# Side-chain chemistry at a minibinder interface with a streptococcal protein

An exposed strand edge poses a double chemical problem: its backbone needs hydrogen-bond partners, while the aromatic, aliphatic and charged groups around it need compatible side chains. Here that edge belongs to a Streptococcus protein annotated as having a role in replication, and its partner is a 93-residue minibinder. All structures and outcomes below are predicted by a model, and none is measured.

Target sequence: MKVLYKGKTAQVWKISQTEPYPDWVTSAFAKRQLLWKDNKKLQVMVPSLFPHWARNDHYWGYGIYAIAYIGDIIDLTNERIISPNKFKKDYSVIDGD

Starting binder: GLVVNVKEVEKNAKSSEKRLEEYYKKFGVKEVKIGDVERVEEDGKKFLAIEVAFLEDDDYKRTEFMIPILKDDPNKVVAKDKEHIEFLKIIIQ

Structure prediction before any mutation:
Amino acid sequence: MKVLYKGKTAQVWKISQTEPYPDWVTSAFAKRQLLWKDNKKLQVMVPSLFPHWARNDHYWGYGIYAIAYIGDIIDLTNERIISPNKFKKDYSVIDGD
Amino acid sequence: GLVVNVKEVEKNAKSSEKRLEEYYKKFGVKEVKIGDVERVEEDGKKFLAIEVAFLEDDDYKRTEFMIPILKDDPNKVVAKDKEHIEFLKIIIQ
Repeated sequence: MKVLYKGKTAQVWKISQTEPYPDWVTSAFAKRQLLWKDNKKLQVMVPSLFPHWARNDHYWGYGIYAIAYIGDIIDLTNERIISPNKFKKDYSVIDGD
Repeated sequence: GLVVNVKEVEKNAKSSEKRLEEYYKKFGVKEVKIGDVERVEEDGKKFLAIEVAFLEDDDYKRTEFMIPILKDDPNKVVAKDKEHIEFLKIIIQ
């Protein structure tokens, strides 16, 4: 899926269990940077996708992870996880290839 | 590390939201919401999993704190990590 954020293209993935995934998503699963916790919850262990309080603090310990649900969007370009409502508000979908 | 009764954490988690907001305010967080608090097992180890949503940049950023439950006392969690220690201290105040 290709989208615009503030007039610029962004590489995004709408979280789903339906393949095929974008290559960067498949790679992230293979590296265990993304892990399904159940049928709707995704554990995210990519520091650039963590909340800002957790990125700028070197106190990362075991047992604190970003999480997201099916329908949330990972924006690889802008390094964020976005709710469906925020995505609809701030992003424009272009040619859905 | 800090050892805390699991039931004390479960009891106080929701009511701690305003205290957590005050602590995380210095990091630009505007609101804290406690979600599910569950006892879970992963790879044969037991944890207290606490979902927390942080309002940041006008969107909720969700995290899960996975705090180990003591092997020999299932009624206790242990926090050795600085972030877990501060988090639990605020909850049980």

Binder strand 4 pairs with the target through backbone hydrogen bonds from R62, E64 and M66 to target I67, Y65 and G63, respectively. Binder Y24, F27, V29 and F54 gather around target W53, while binder carboxylates meet target K37 and K41. Each variant is made from the best design so far and compared with it.

## 1. E83Q

Predicted binding to the target under E83Q is improved. This helix 2 residue keeps its contact with target I64 and gains a hydrogen bond to target D57. An amide probably suits that acidic neighbour better than another carboxylate does. The substitution is carried forward.

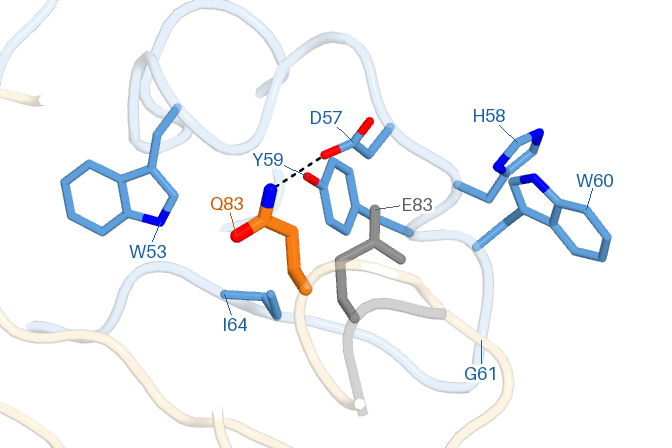
E83Q, with the old side chain gray, the new one orange, and target residues including D57 and I64 blue. Throughout, dashed lines are the polar contacts of just the one model drawn; the discussion ignores those that don't recur across predictions.

## 2. E64H

According to the prediction, E64H makes the binder much worse at holding the target. The glutamate forms a salt bridge with target K41 and lies against target I67, whereas the histidine variant cannot be placed reliably. A rigid ring may fit poorly beside the paired strands.

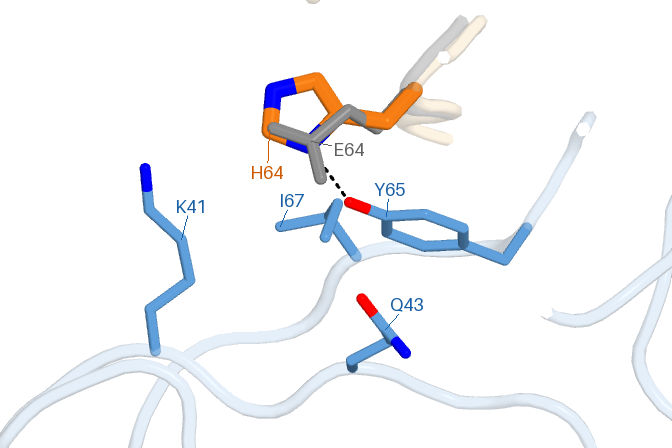
E64H beside target K41, Y65 and I67.

## 3. D58S and M66R

In simulations of the complex, the variant with D58S and M66R is predicted to bind far less favorably. Binder D58 only grazes target K86, while M66 pairs with target G63 and rests on Y65. No dependable pose emerges, and the loss cannot be assigned to either substitution alone.

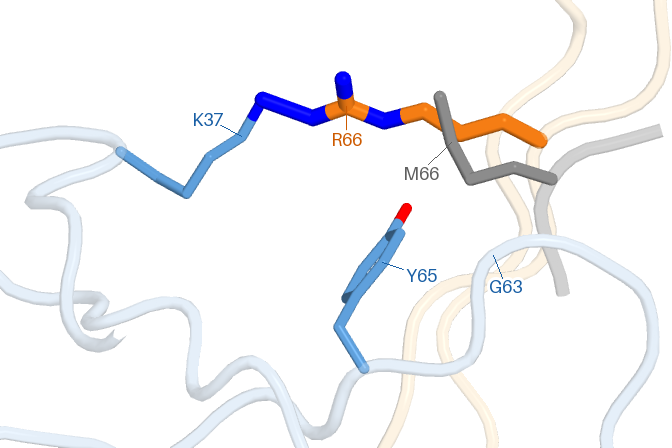
M66R beside target K37, G63 and Y65.

## 4. D58L

The binder bearing D58L is predicted to engage the target far less tightly, with no well-defined binding mode. The aspartate's marginal contact with target K86 does not explain so large a loss. Possibly this binder loop needs a small polar residue to hold its shape.

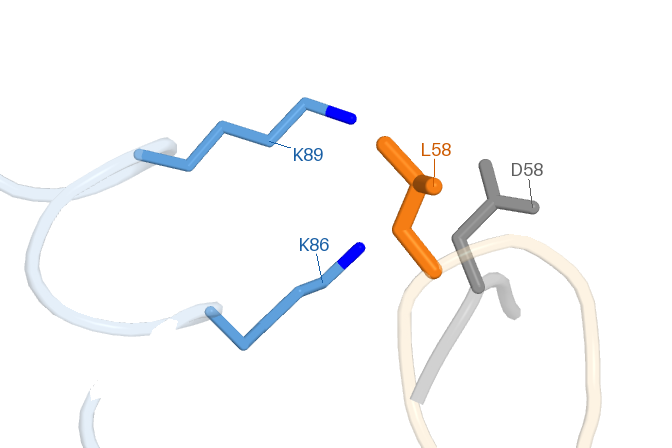
D58L, laid onto the earlier design's pose, near target K86 and K89.

## 5. T63V and D81N

Modelled binding improves under T63V and D81N. On strand 4, threonine only brushes the target, whereas valine, similar in shape but nonpolar, settles against target P51 and W60. Loop residue 81 exchanges a faint contact with target H58 for packing against Y59 and a hydrogen bond to the Y62 backbone. Binder K82 now also reaches target Y59. Either substitution could account for the gain, and both are kept.

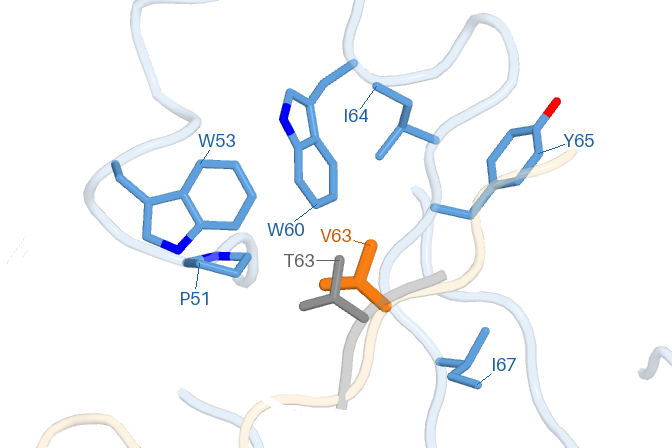
T63V among target P51, W53, W60 and I64.

## 6. F27H and N81Y

F27H and N81Y together are predicted to make the binder much worse at holding the target, and its placement becomes uncertain. Histidine is a more polar partner for target W53 than phenylalanine, and tyrosine may be too large to reproduce the asparagine's bond to the target Y62 backbone. Their effects cannot be separated.

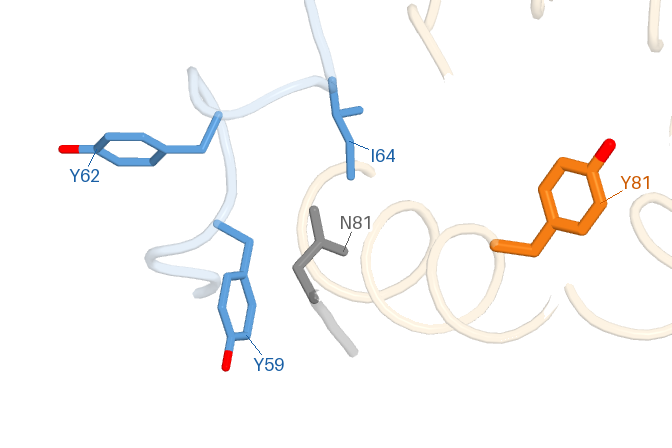
N81Y, superimposed on the earlier design's pose, near target Y59, Y62 and I64.

## 7. K61Q

In simulations, the K61Q variant is computed to bind about as favorably as the best design so far. The lysine on strand 4 skims target P51, while glutamine hydrogen-bonds to the backbone of target I81. The new bond brings no evident advantage, and the variant is set aside.

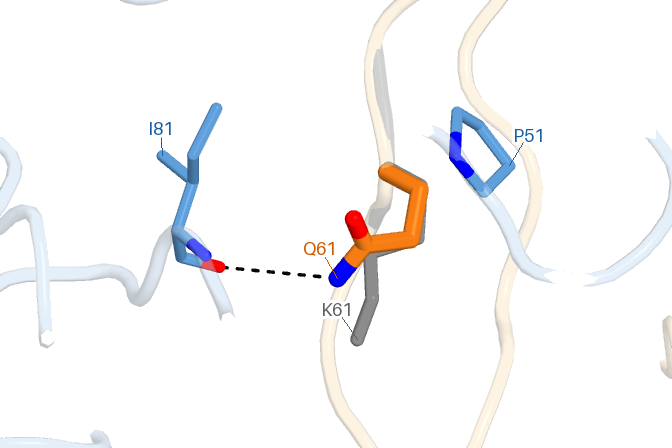
K61Q beside target P51 and I81.

## 8. K45R and K61Q

The binder bearing K45R and K61Q is expected to engage the target more tightly. Q61 here lies against target P51, but neither lysine nor arginine at position 45, on strand 3, makes a lasting target contact. Since K61Q alone is neutral, K45R appears to contribute, by itself or jointly with Q61, although the contacts do not show how. Both are carried forward.

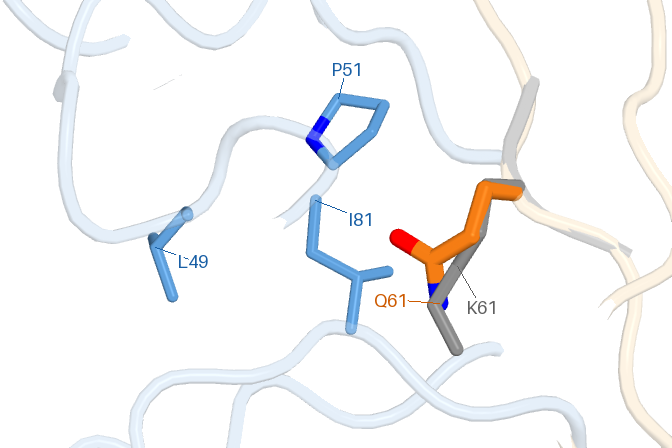
K61Q beside target L49, P51 and I81.

## 9. F27Y

Predicted binding under F27Y is essentially preserved. Either ring on helix 1 rests against target W53, suggesting that the aromatic contact tolerates an added hydroxyl without profiting from it. F27 stays.

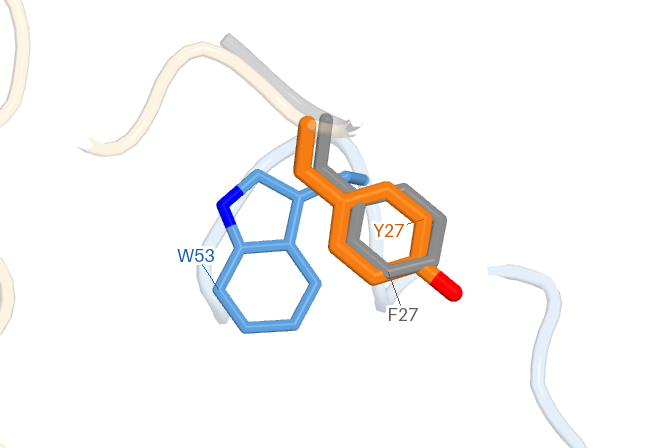
F27Y beside target W53.

## 10. E64A

According to the prediction, E64A leaves the binder no better or worse at holding the target. Alanine gives up the salt bridge to target K41 but retains the backbone bond to Y65 and the contact with I67. Elsewhere, among other shifts, binder D57 gains a salt bridge to target K86 and binder E51 loses its hydrogen bond to target Y69. The charge at position 64 thus seems dispensable, or its loss is compensated. E64 is retained.

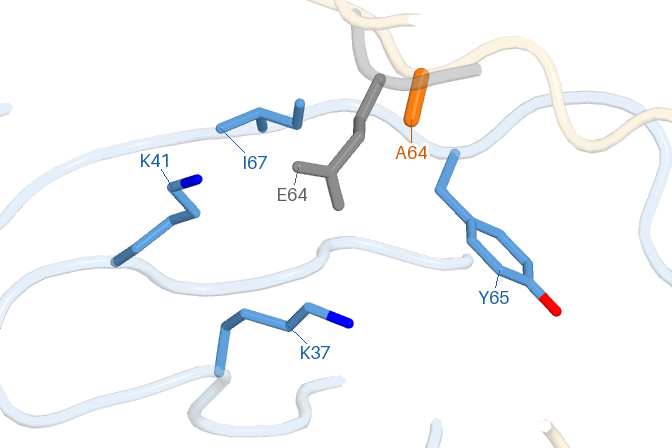
E64A near target K37, K41, Y65 and I67.

## 11. E56Q

The simulated E56Q variant is predicted to bind about as favorably as the best design so far. By this stage the strand 3 glutamate has only glancing contact with target H52 and W53, and glutamine merely grazes W53, so the charge probably matters little. Binder V63 loses its packing against target P51 at no clear cost. The substitution is not adopted.

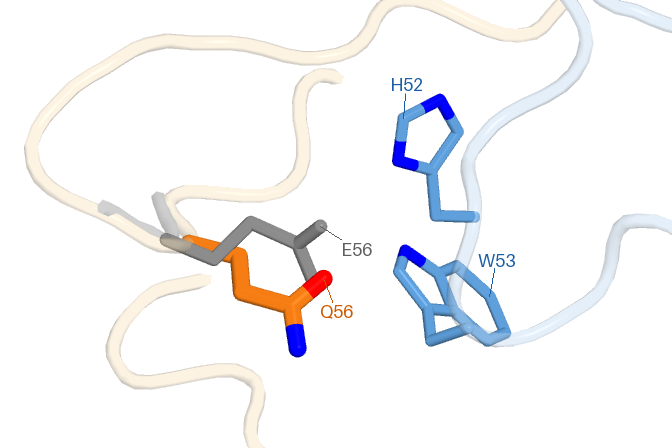
E56Q near target H52 and W53.

## 12. R62Y and K82P

With R62Y and K82P, the binder is predicted to engage the target less tightly. Position 62 still contacts target I67 and Y69, and position 82 still meets target Y59. Binder D59 gains packing on target S83, but binder E51 and V63 lose theirs on target I67 and P51, respectively. Losing positive charge or constraining helix 2 with proline might be responsible, but neither substitution is tested alone.

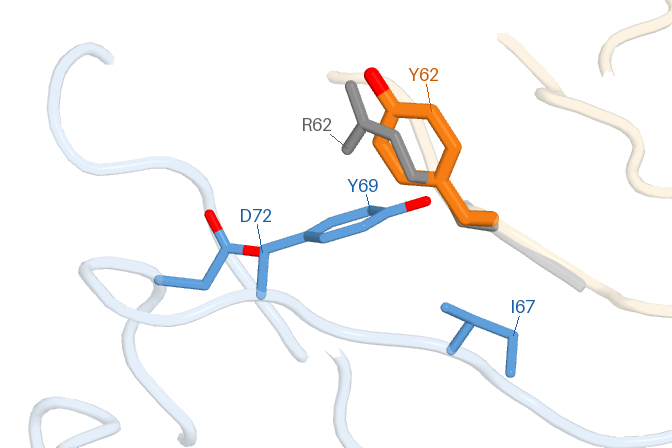
R62Y beside target I67, Y69 and D72.

## 13. M66W and N81F

Computed binding under M66W and N81F is severely impaired, and no reliable complex is obtained. Tryptophan replaces a flexible methionine lying against target G63 and Y65, while phenylalanine lacks the amide that bonds to the target Y62 backbone. Added bulk at either position is a plausible cause.

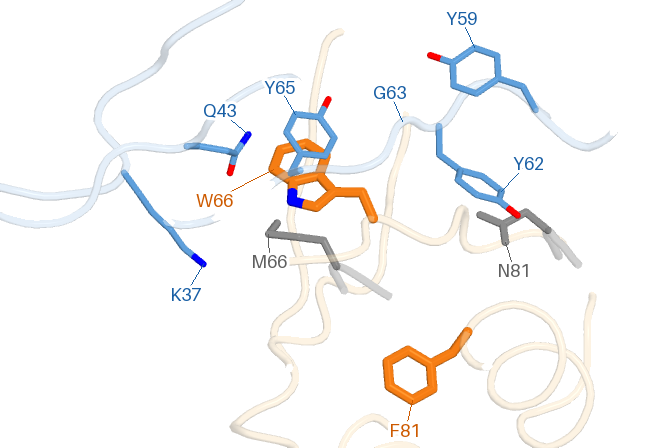
M66W and N81F near target Y59, Y62, G63 and Y65.

## 14. D58N

In the prediction, D58N makes the binder neither better nor worse at holding the target. Asparagine, like aspartate, scarcely reaches target K86. Set against D58L, this suggests that the loop depends on polarity or shape more than on negative charge. D58 remains.

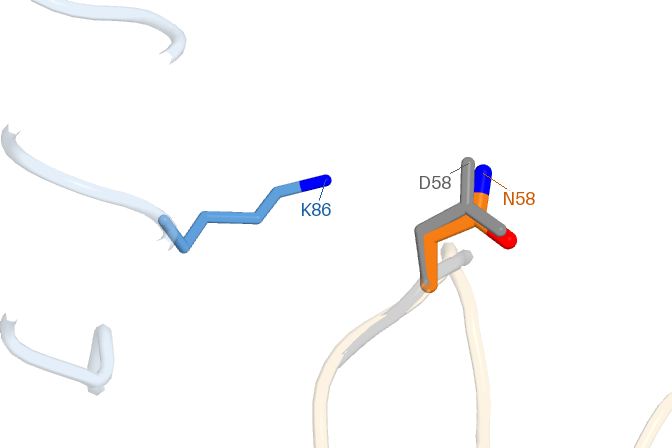
D58N near target K86.

## 15. N81S

The N81S variant is predicted to bind less favorably than the best design so far. Serine still touches target Y59, but the hydrogen bond to the target Y62 backbone disappears, as does binder K82's packing against Y59. Serine is probably too short to stand in for the amide.

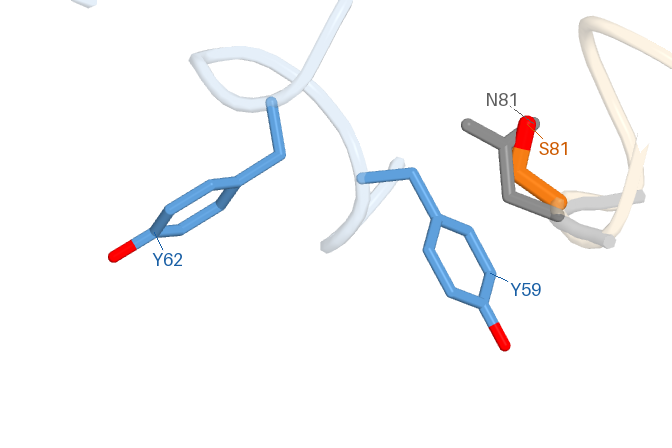
N81S beside target Y59 and Y62.

## 16. Y23K and F27Y

The binder bearing Y23K and F27Y is modelled as engaging the target about as tightly as the best design so far. Position 23 has no persistent target contact in either form. Y27 stays against target W53 and adds a hydrogen bond from its backbone to target H52. Binder D59 gains packing on target S83, while M66 loses it on target G63. Neither substitution is kept.

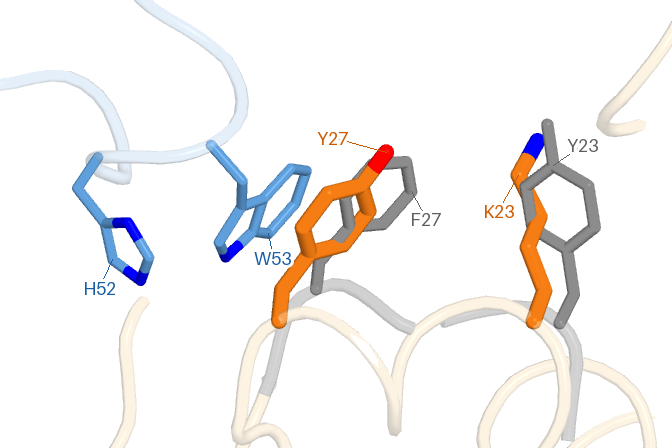
F27Y and Y23K, shown with target H52 and W53.

## 17. E64Y

Predicted binding under E64Y is greatly impaired. Tyrosine preserves the backbone pairing with target Y65, replaces the K41 salt bridge with a hydrogen bond, and lies against Q43 and I67. Despite some new contacts elsewhere, binder V63, M66 and K82 lose their packing on target W60, G63 and Y59, respectively. Because alanine is tolerated and histidine is not, ring bulk is a likelier cause than lost charge.

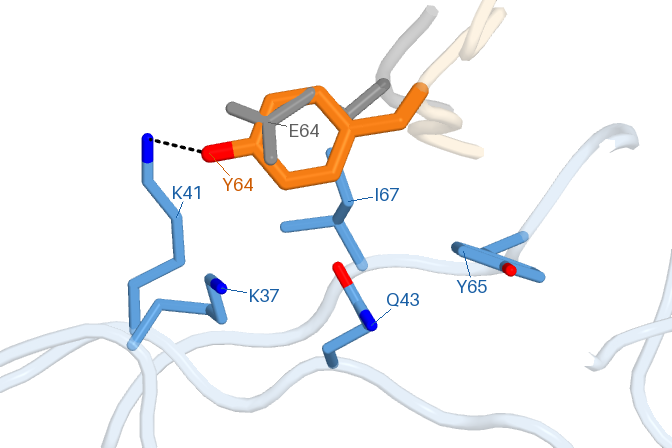
E64Y among target K41, Q43, Y65 and I67.

## 18. Q83K

According to the prediction, Q83K makes little difference to the binder's hold on the target. Lysine turns the hydrogen bond with target D57 into a salt bridge and keeps the packing against D57, Y59 and I64. A neutral or a positive donor apparently serves about equally well, and Q83 stays.

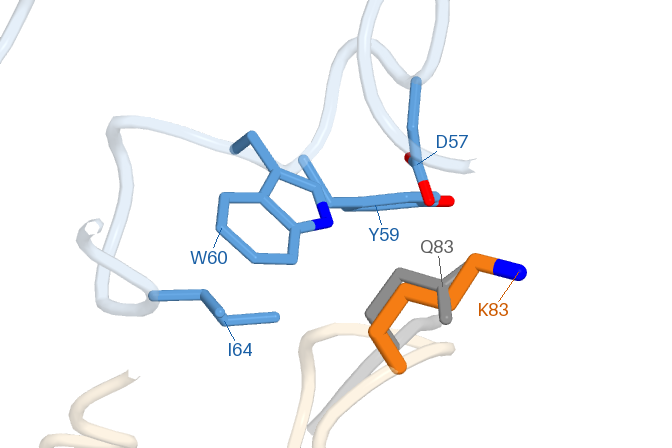
Q83K among target D57, Y59, W60 and I64.

## The resulting design and the preferences of the site

The best design overall is variant 8, which carries K45R, K61Q, T63V, D81N and E83Q. It is predicted to bind far better than the starting design, with a confidently modelled interface.

Final binder: GLVVNVKEVEKNAKSSEKRLEEYYKKFGVKEVKIGDVERVEEDGRKFLAIEVAFLEDDDYQRVEFMIPILKDDPNKVVAKNKQHIEFLKIIIQ

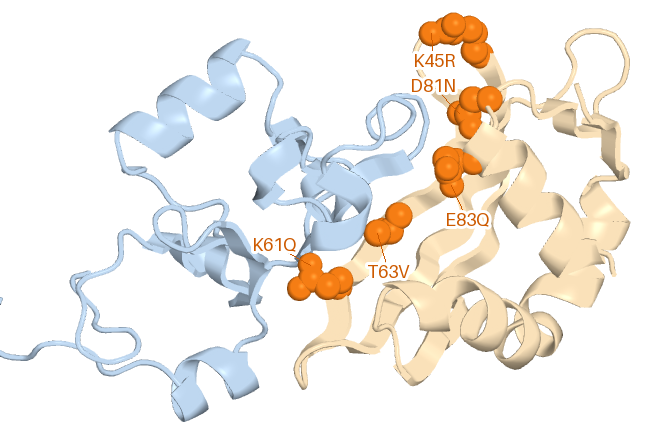
The final complex, with the target pale blue, the binder pale orange, and side chains that differ from the start as orange spheres.

The predictions favor a binder that pairs its backbone at positions 62, 64 and 66 with the target strand and surrounds target W53 with aromatic and aliphatic residues, with phenylalanine or tyrosine at 27. Binder E42, E51, D59 and H84 supply polar contacts, although their importance is untested. Position 83 does better with a hydrogen-bond donor facing target D57 than with a carboxylate. Asparagine is preferred at 81, where it reaches the target Y62 backbone. Valine at 63 and the combination of R45 with Q61 also belong to improved variants, though their individual shares are unresolved.

The predictions disfavor rings at binder position 64, where glutamate or alanine suffices, leucine at 58, where aspartate or asparagine serves, and serine at 81. Large replacements for M66, aromatics at 81, histidine at 27 and R62Y with K82P also warrant caution, with the reservation that each is seen only in a double substitution.